# A two-helix minibinder against a prophage terminase small subunit

The target is the terminase small subunit of prophage LambdaCh01, from Eubacterium: MTERLKKAVDKYIECGDKKEALAFGEYQMRSMYLFDRPEVKAYIESKNPKIATSDEILEYCSKIMRGEEEEPVPIKEKDEDGNTVITVLSQPVSLATRIKVAELLGKRNGTFSESKKTENVLPVVIKDDLYE

The starting design is a 76-residue minibinder: GPGEPTATRPERRQLLRRFRGLMRFFRYLQRRQARLLAAPGAEKAARRNLEAMDALRALFPAMRQSPDFQQALKEQ

Computed backbone of the complex, before any changes:
Amino acid sequence: MTERLKKAVDKYIECGDKKEALAFGEYQMRSMYLFDRPEVKAYIESKNPKIATSDEILEYCSKIMRGEEEEPVPIKEKDEDGNTVITVLSQPVSLATRIKVAELLGKRNGTFSESKKTENVLPVVIKDDLYE
Amino acid sequence: GPGEPTATRPERRQLLRRFRGLMRFFRYLQRRQARLLAAPGAEKAARRNLEAMDALRALFPAMRQSPDFQQALKEQ
Repeated sequence: MTERLKKAVDKYIECGDKKEALAFGEYQMRSMYLFDRPEVKAYIESKNPKIATSDEILEYCSKIMRGEEEEPVPIKEKDEDGNTVITVLSQPVSLATRIKVAELLGKRNGTFSESKKTENVLPVVIKDDLYE
Repeated sequence: GPGEPTATRPERRQLLRRFRGLMRFFRYLQRRQARLLAAPGAEKAARRNLEAMDALRALFPAMRQSPDFQQALKEQ
């Protein structure tokens, strides 16, 4: 991306208005299609808070999904006088909670329910997931 | 063997549906990773995407190994 294009796209990320962004970058309205270029979409996505959860939140969700966190569990007990008290114990995160966190992460990104998949791409099992 | 299943039959069926939904999310993240790796300046997003994928990779075996999941597979 050119510096001029990056200037316009950064303004779009800030203000949410493509017309204002183009004007800020000194582009004509006919340049609206620049936002459809894969390079620009990827740049916007790299800064998009919808899937770019803050690093702290993503780290915490990931620890939960891995089973590396504990959760508070309220337990009802009786004291010496027979009164009910609530004691909070720290216990390993349940599998159900790990599943729920993973689903919330997916829903927060909007990719479960509203994502338009590339339907013309066959559901090829990507056997070359070698980047891991 | 039944091990220690504790869910009801409807809950076991829902567990399978939730697993399949998470597999779809993982496949989406795989496609997204390919796009991010091809895009200049997307390194932070690619790292975050990979972290989500790795966390799901840790979760899937735990789901498959659970007694309720194993019982649900037998009931299909």

The site is a helical surface with hydrophobic and charged patches. On the binder's first helix, Arg18 forms a salt bridge with target Glu103, while Leu22 and Phe25 lie against the target between Ala102 and Gly106. On its second helix, Arg48 and Glu51 pair with target Asp55 and Arg66, and smaller or nonpolar side chains cover target Leu58, Ser62, Met65, Arg98 and Ile99.

All structures and binding outcomes here are predictions from modeled interfaces, not measurements. Each variant is made from, and compared with, the best design so far, called the parent.

## Leucine 22 to phenylalanine

Binder Leu22 rests on target Ala102 and Glu103. The change to phenylalanine is notable for sharply impairing predicted binding. No reliable pose emerges, perhaps because this spot needs a close fit that a rigid ring cannot provide. Leucine stays.

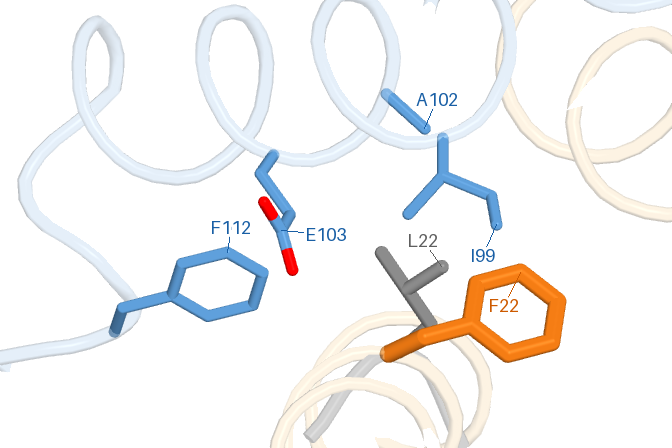
Leucine 22 to phenylalanine beside target Ile99, Ala102, Glu103 and Phe112, with the old side chain gray, the new one orange and target residues blue. Only one of the repeated predictions is pictured each time, with dashes for its possible hydrogen bonds; the description keeps to bonds found in a majority of the models.

## Glutamate 51 to threonine

Binder Glu51 lies against target Leu58 and Ser62 and pairs with Arg66. The threonine variant is predicted to bind better. Of those contacts it keeps only Leu58, but the pose shifts and binder Leu22 gains target Phe112. A shorter side chain may let the helices settle in a way that outweighs the lost salt bridge. This variant becomes the parent.

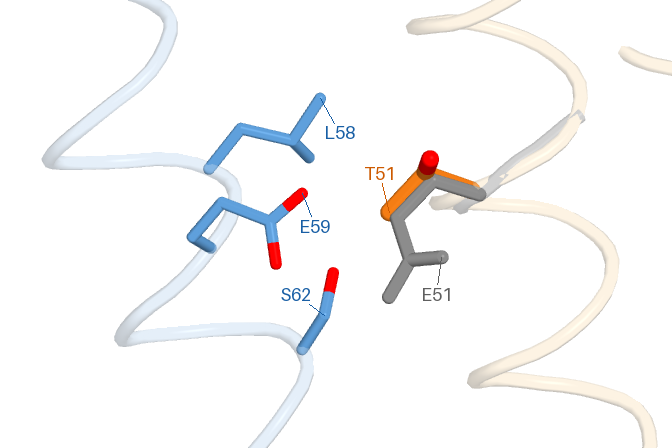
Glutamate 51 to threonine, with target Leu58, Glu59 and Ser62.

## Arginine 17 to phenylalanine and leucine 22 to phenylalanine

Binder Arg17 has no lasting target contact, while Leu22 now touches target Ala102, Glu103 and Phe112. Two phenylalanines here push predicted binding steeply downward, and the model finds no dependable arrangement. Phe22 alone did the same earlier, so little can be learned about position 17. Neither change is kept.

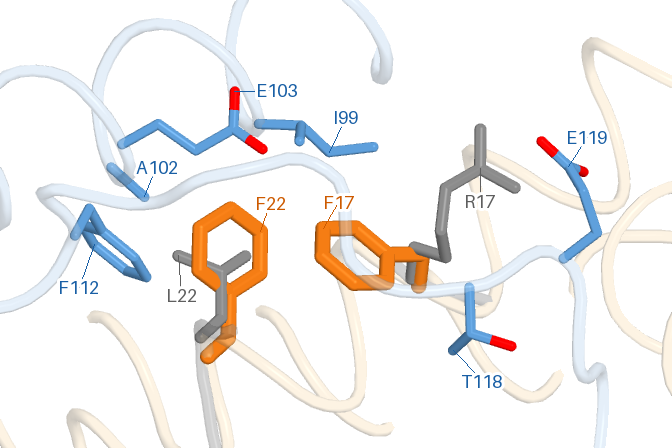
Phenylalanine at binder positions 17 and 22, with target Ala102, Glu103, Phe112, Thr118 and Glu119.

## Arginine 48 to isoleucine

Binder Arg48 pairs with target Asp55 and leans on Leu58. The isoleucine variant is expected to bind far less strongly. Ile48 touches both residues but cannot form the salt bridge. The binder shifts, gaining target Val124 and Leu130 but losing its Leu22 contact with Phe112 and its Thr51 contact with Leu58. The acidic site probably needs a positive partner, and arginine is retained.

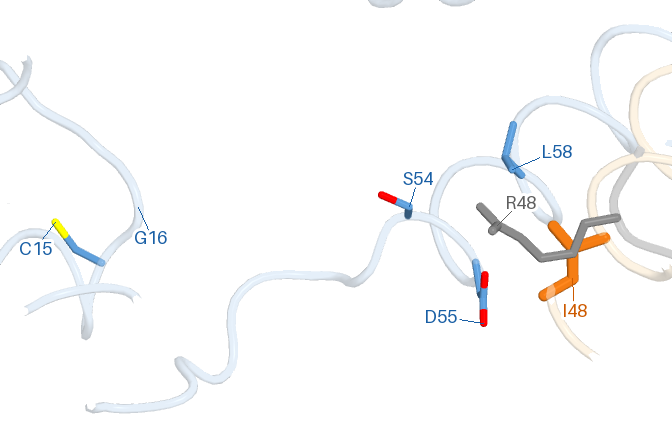
Arginine 48 to isoleucine, with target Ser54, Asp55 and Leu58.

## Arginine 18 to isoleucine

Binder Arg18 both lies against target Glu103 and pairs with its charge. The change to isoleucine is of interest because it impairs predicted binding. Ile18 still touches Glu103, but as the pose moves, binder Leu22 leaves that residue and binder Tyr28 leaves target Thr111. The salt bridge probably helps position the first helix, and the parent stands.

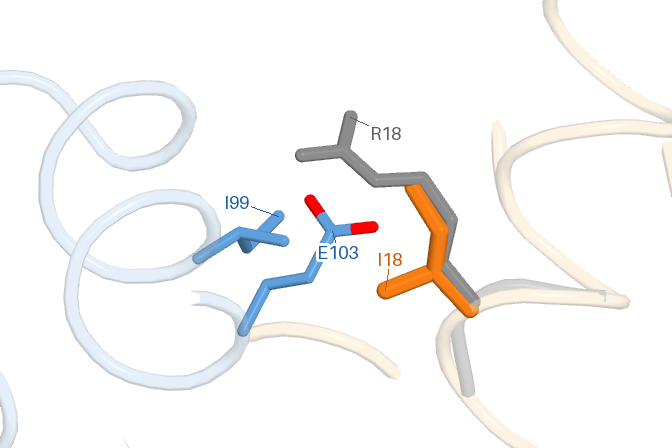
Arginine 18 to isoleucine, with target Ile99 and Glu103.

## Leucine 22 to glutamate and glutamine 30 to isoleucine

Binder Leu22 sits on target Ala102, Glu103 and Phe112, whereas Gln30 has no regular partner. This variant is predicted to bind far worse, and it has no convincing pose. Glutamate would replace a fitted nonpolar group with a negative charge beside Glu103, making it the likelier cause, although the changes are not separated. Both are dropped.

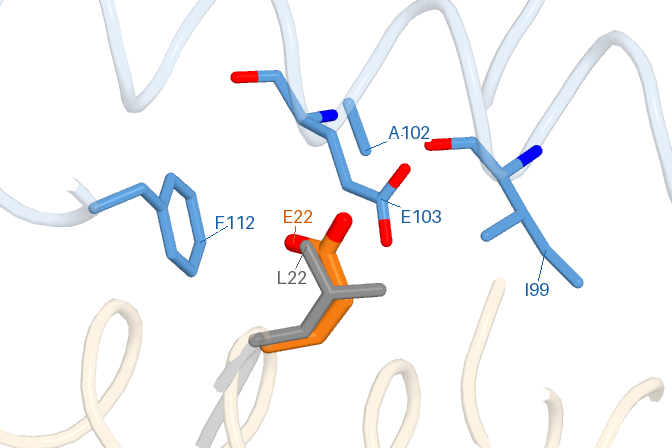
Leucine 22 to glutamate, with target Ile99, Ala102, Glu103 and Phe112.

## Alanine 58 to leucine

Binder Ala58 lies against target Arg66. Leucine here moves predicted binding downward. It keeps that contact, but the binder shifts, separating its Leu22 from target Phe112 and its Thr51 from target Leu58. The extra bulk may disturb the seating of the helix, so alanine remains.

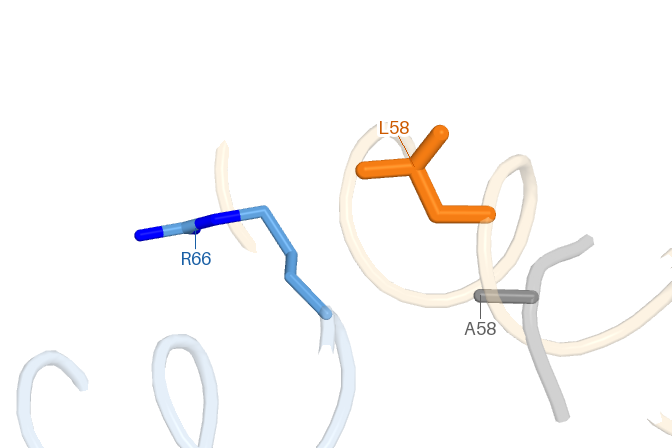
Alanine 58 to leucine, with target Arg66.

## Phenylalanine 19 to tyrosine

Binder Phe19 makes no consistent contact with the target. The tyrosine variant is expected to bind about as strongly as the parent. In a shifted pose, Tyr19 touches target Leu130 and hydrogen-bonds to its backbone, while binder Arg64 reaches Leu130 and Tyr131. These residues lie at the end of the target chain, where mobility may limit the value of a contact. The change is not adopted.

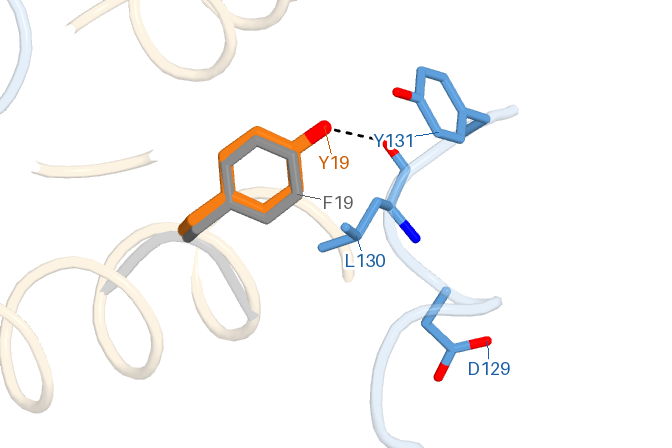
Phenylalanine 19 to tyrosine, with target Asp129, Leu130 and Tyr131.

## Leucine 22 to phenylalanine and alanine 62 to aspartate

Binder Leu22 contacts target Ala102, Glu103 and Phe112, and binder Ala62 only grazes target Leu95 and Arg98. The pair is notable for greatly impairing predicted binding, with no trustworthy pose. Phe22 could account for this alone, so whether Asp62 can pair with Arg98 remains open. The parent is unchanged.

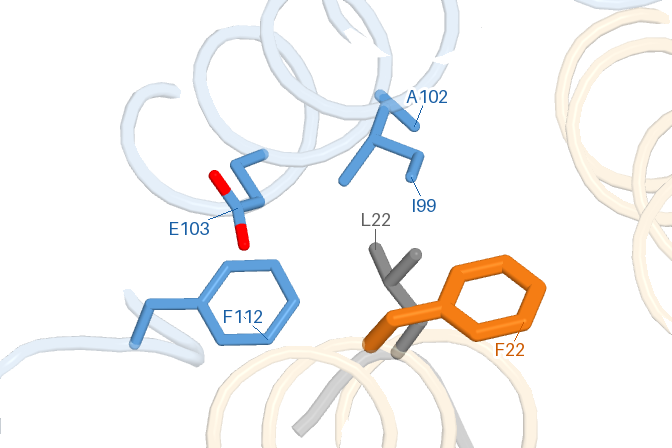
Leucine 22 to phenylalanine, with target Ile99, Ala102, Glu103 and Phe112.

## Alanine 52 to leucine and alanine 62 to glycine

Binder Ala52 just reaches target Leu58, Met65 and Leu105, and Ala62 brushes target Leu95 and Arg98. This variant is predicted to bind worse. The pose shifts, with Leu52 settling on Leu58 and Met65 and Gly62 grazing only Leu95. Leucine may be the wrong shape, or glycine may loosen the helix; the contacts do not decide. Neither is carried forward.

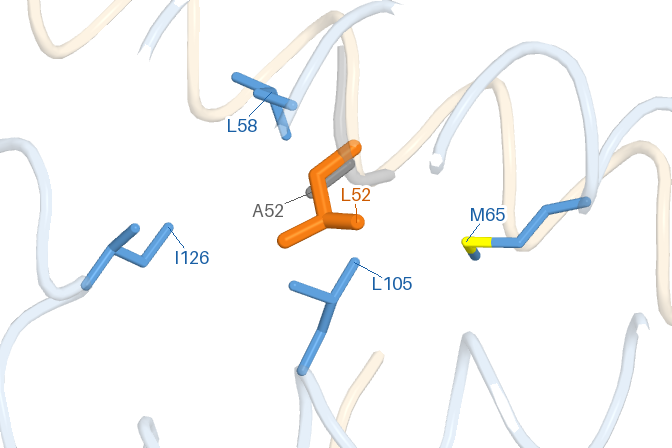
Alanine 52 to leucine, with target Leu58, Met65, Leu105 and Ile126.

## Glutamine 30 to aspartate

Binder Gln30 has no persistent contact with the target. Aspartate leaves predicted binding roughly where it was. It finds no partner either, although the pose moves and binder Tyr28 loses target Thr111. The position seems to contribute little to recognition, and glutamine stays.

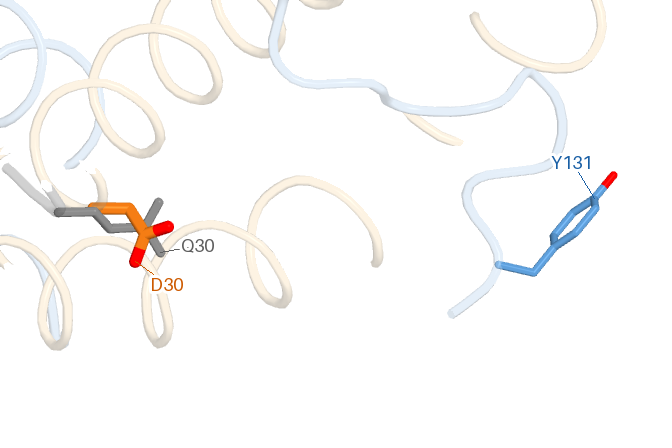
Glutamine 30 to aspartate, with target Tyr131.

## Lysine 44 to isoleucine and alanine 52 to isoleucine

Binder Lys44 forms a salt bridge with target Asp55, and Ala52 lightly touches target Leu58, Met65 and Leu105. The double isoleucine variant is expected to bind more strongly.

Ile44 gives up the charge pair and rests on target Gly16, while Ile52 contacts Leu58 and Leu105. The binder shifts away from target Thr111 and Phe112. Its Gly41 and Ala45 now form backbone hydrogen bonds with target Lys18 and Gly16, respectively, and its Ala42 meets target Asp17. Engaging this target loop and filling a hydrophobic gap may both help, but neither change is tested alone. Both pass into the new parent.

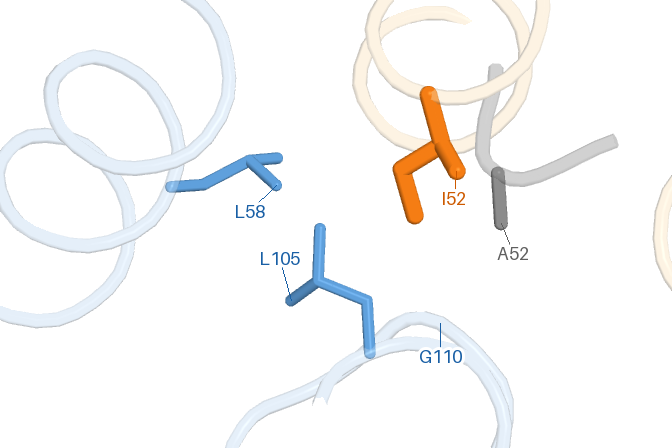
Alanine 52 to isoleucine, with target Leu58, Leu105 and Gly110.

## Alanine 39 to glutamate

Binder Ala39, in the loop between the helices, touches target Lys19. The change to glutamate is of interest because it improves predicted binding. Glu39 turns the simple contact into a salt bridge, with no other contacts gained or lost, so charge complementarity is the likely reason. This variant becomes the parent.

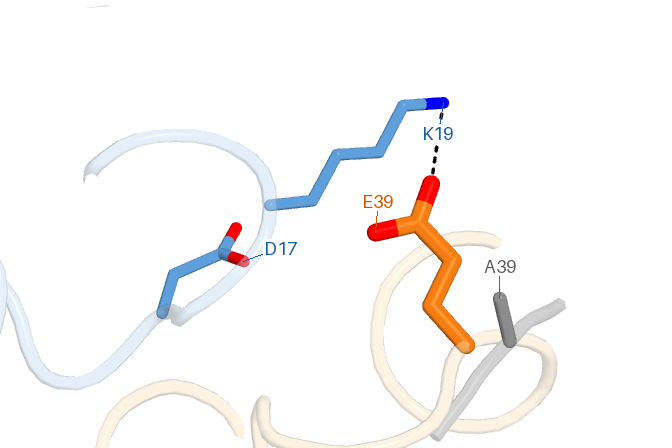
Alanine 39 to glutamate, with target Asp17 and Lys19.

## Leucine 36 to methionine and alanine 58 to histidine

Binder Leu36 skims target Asp17, and Ala58 lies against target Arg66. This variant is predicted to bind worse. Both contacts persist and binder Phe19 gains target Tyr131, so the contacts offer no clear explanation. Bulk at position 58 is a suspect, given the earlier leucine result, but Met36 may contribute. Both changes are set aside.

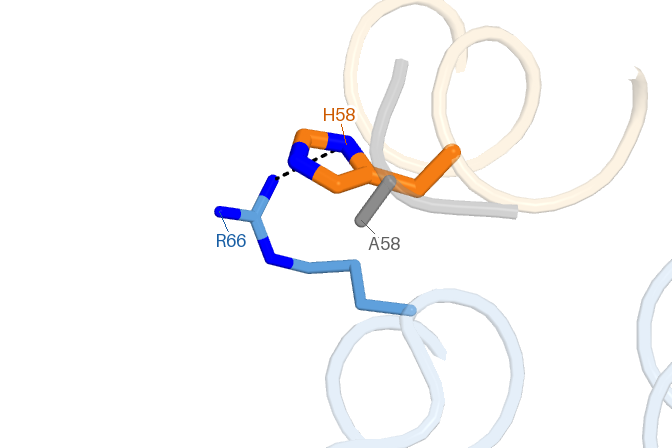
Alanine 58 to histidine, with target Arg66.

## Arginine 48 to serine

Besides pairing with target Asp55 and touching Leu58, binder Arg48 now hydrogen-bonds to the backbone of target Glu14 and Ile51. Serine pushes predicted binding downward. It scarcely reaches Asp55 and Leu58, and binder Ala42 loses target Asp17. Like isoleucine, serine lacks arginine's reach and charge, which probably explains both results. Arginine stays.

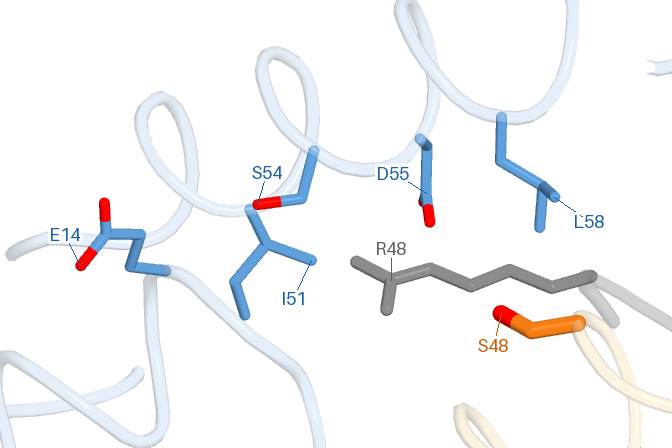
Arginine 48 to serine, with target Glu14, Ile51, Asp55 and Leu58.

## Alanine 45 to leucine

Binder Ala45 nestles against target Gly16 and Asp17, with a backbone hydrogen bond to Gly16. The leucine variant is expected to bind less strongly. Leu45 still touches Gly16, but the hydrogen bond is gone. Binder Arg35 and Ala42 also lose target Asp17, and Arg48 loses target Ile51, although binder Arg32 gains a hydrogen bond to target Asn109. The larger side chain probably holds the backbones apart, and it is not kept.

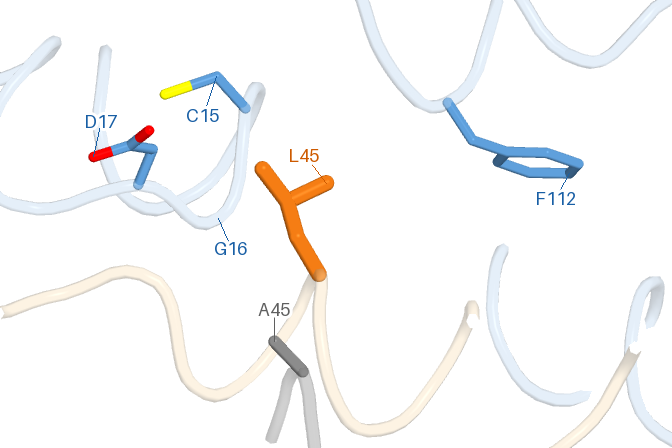
Alanine 45 to leucine, with target Cys15, Gly16, Asp17 and Phe112.

## Glutamate 39 to isoleucine and glutamate 43 to serine

Binder Glu39 pairs with target Lys19, while Glu43 only brushes target Gly16. The two changes are notable for impairing predicted binding. Ile39 has no stable partner, and Ser43 grazes target Glu132. In the shifted pose, binder Arg35 and Ala42 lose target Asp17, and Gly41 loses its hydrogen bond to target Lys18. Removing the Lys19 salt bridge plausibly loosens this region, though Ser43 may share the responsibility. The parent is retained.

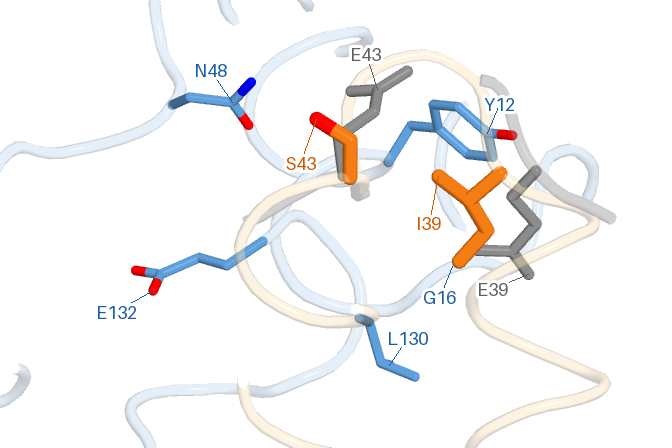
Glutamate 39 to isoleucine and glutamate 43 to serine, with target Tyr12, Gly16, Asn48, Leu130 and Glu132.

## The final design

The best design carries alanine 39 to glutamate, lysine 44 to isoleucine, glutamate 51 to threonine and alanine 52 to isoleucine. It is predicted to bind far better than the starting design, with a confidently modeled interface.

Its sequence is: GPGEPTATRPERRQLLRRFRGLMRFFRYLQRRQARLLAEPGAEIAARRNLTIMDALRALFPAMRQSPDFQQALKEQ

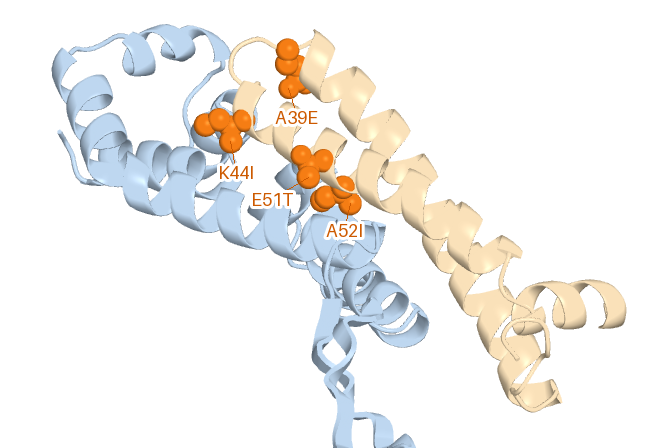
The final complex, with the target pale blue, the binder pale orange and the side chains that differ from the start as orange spheres.

## What this target wants from a binder

The predictions favor charged partners at specific sites: binder Arg18 for target Glu103, Arg48 for Asp55 and the nearby backbone, and Glu39 for Lys19. Binder Arg35 and Arg47 add untested salt bridges to target Asp17 and Asp55. Not every charge pair is needed, since the design improves in variants that give up those of Glu51 and Lys44.

For nonpolar packing, the predictions favor leucine at binder position 22, against target Ala102 and Glu103, and the compact Thr51 against target Leu58. Ile44 and Ile52, which meet target Gly16 and Leu58, are supported as a pair. Binder Phe25, Ala55, Leu56, Leu59 and Met63 complete the packing but are never varied.

Small side chains are favored at binder position 45, where the backbone approaches the target's Gly16 loop, and at position 58, facing target Arg66. The predictions argue against adding bulk at either, against stripping the charge from positions 18, 39 or 48, and against an aromatic ring or probably an acid at position 22. New contacts with the target's C-terminal end bring no predicted gain in these variants.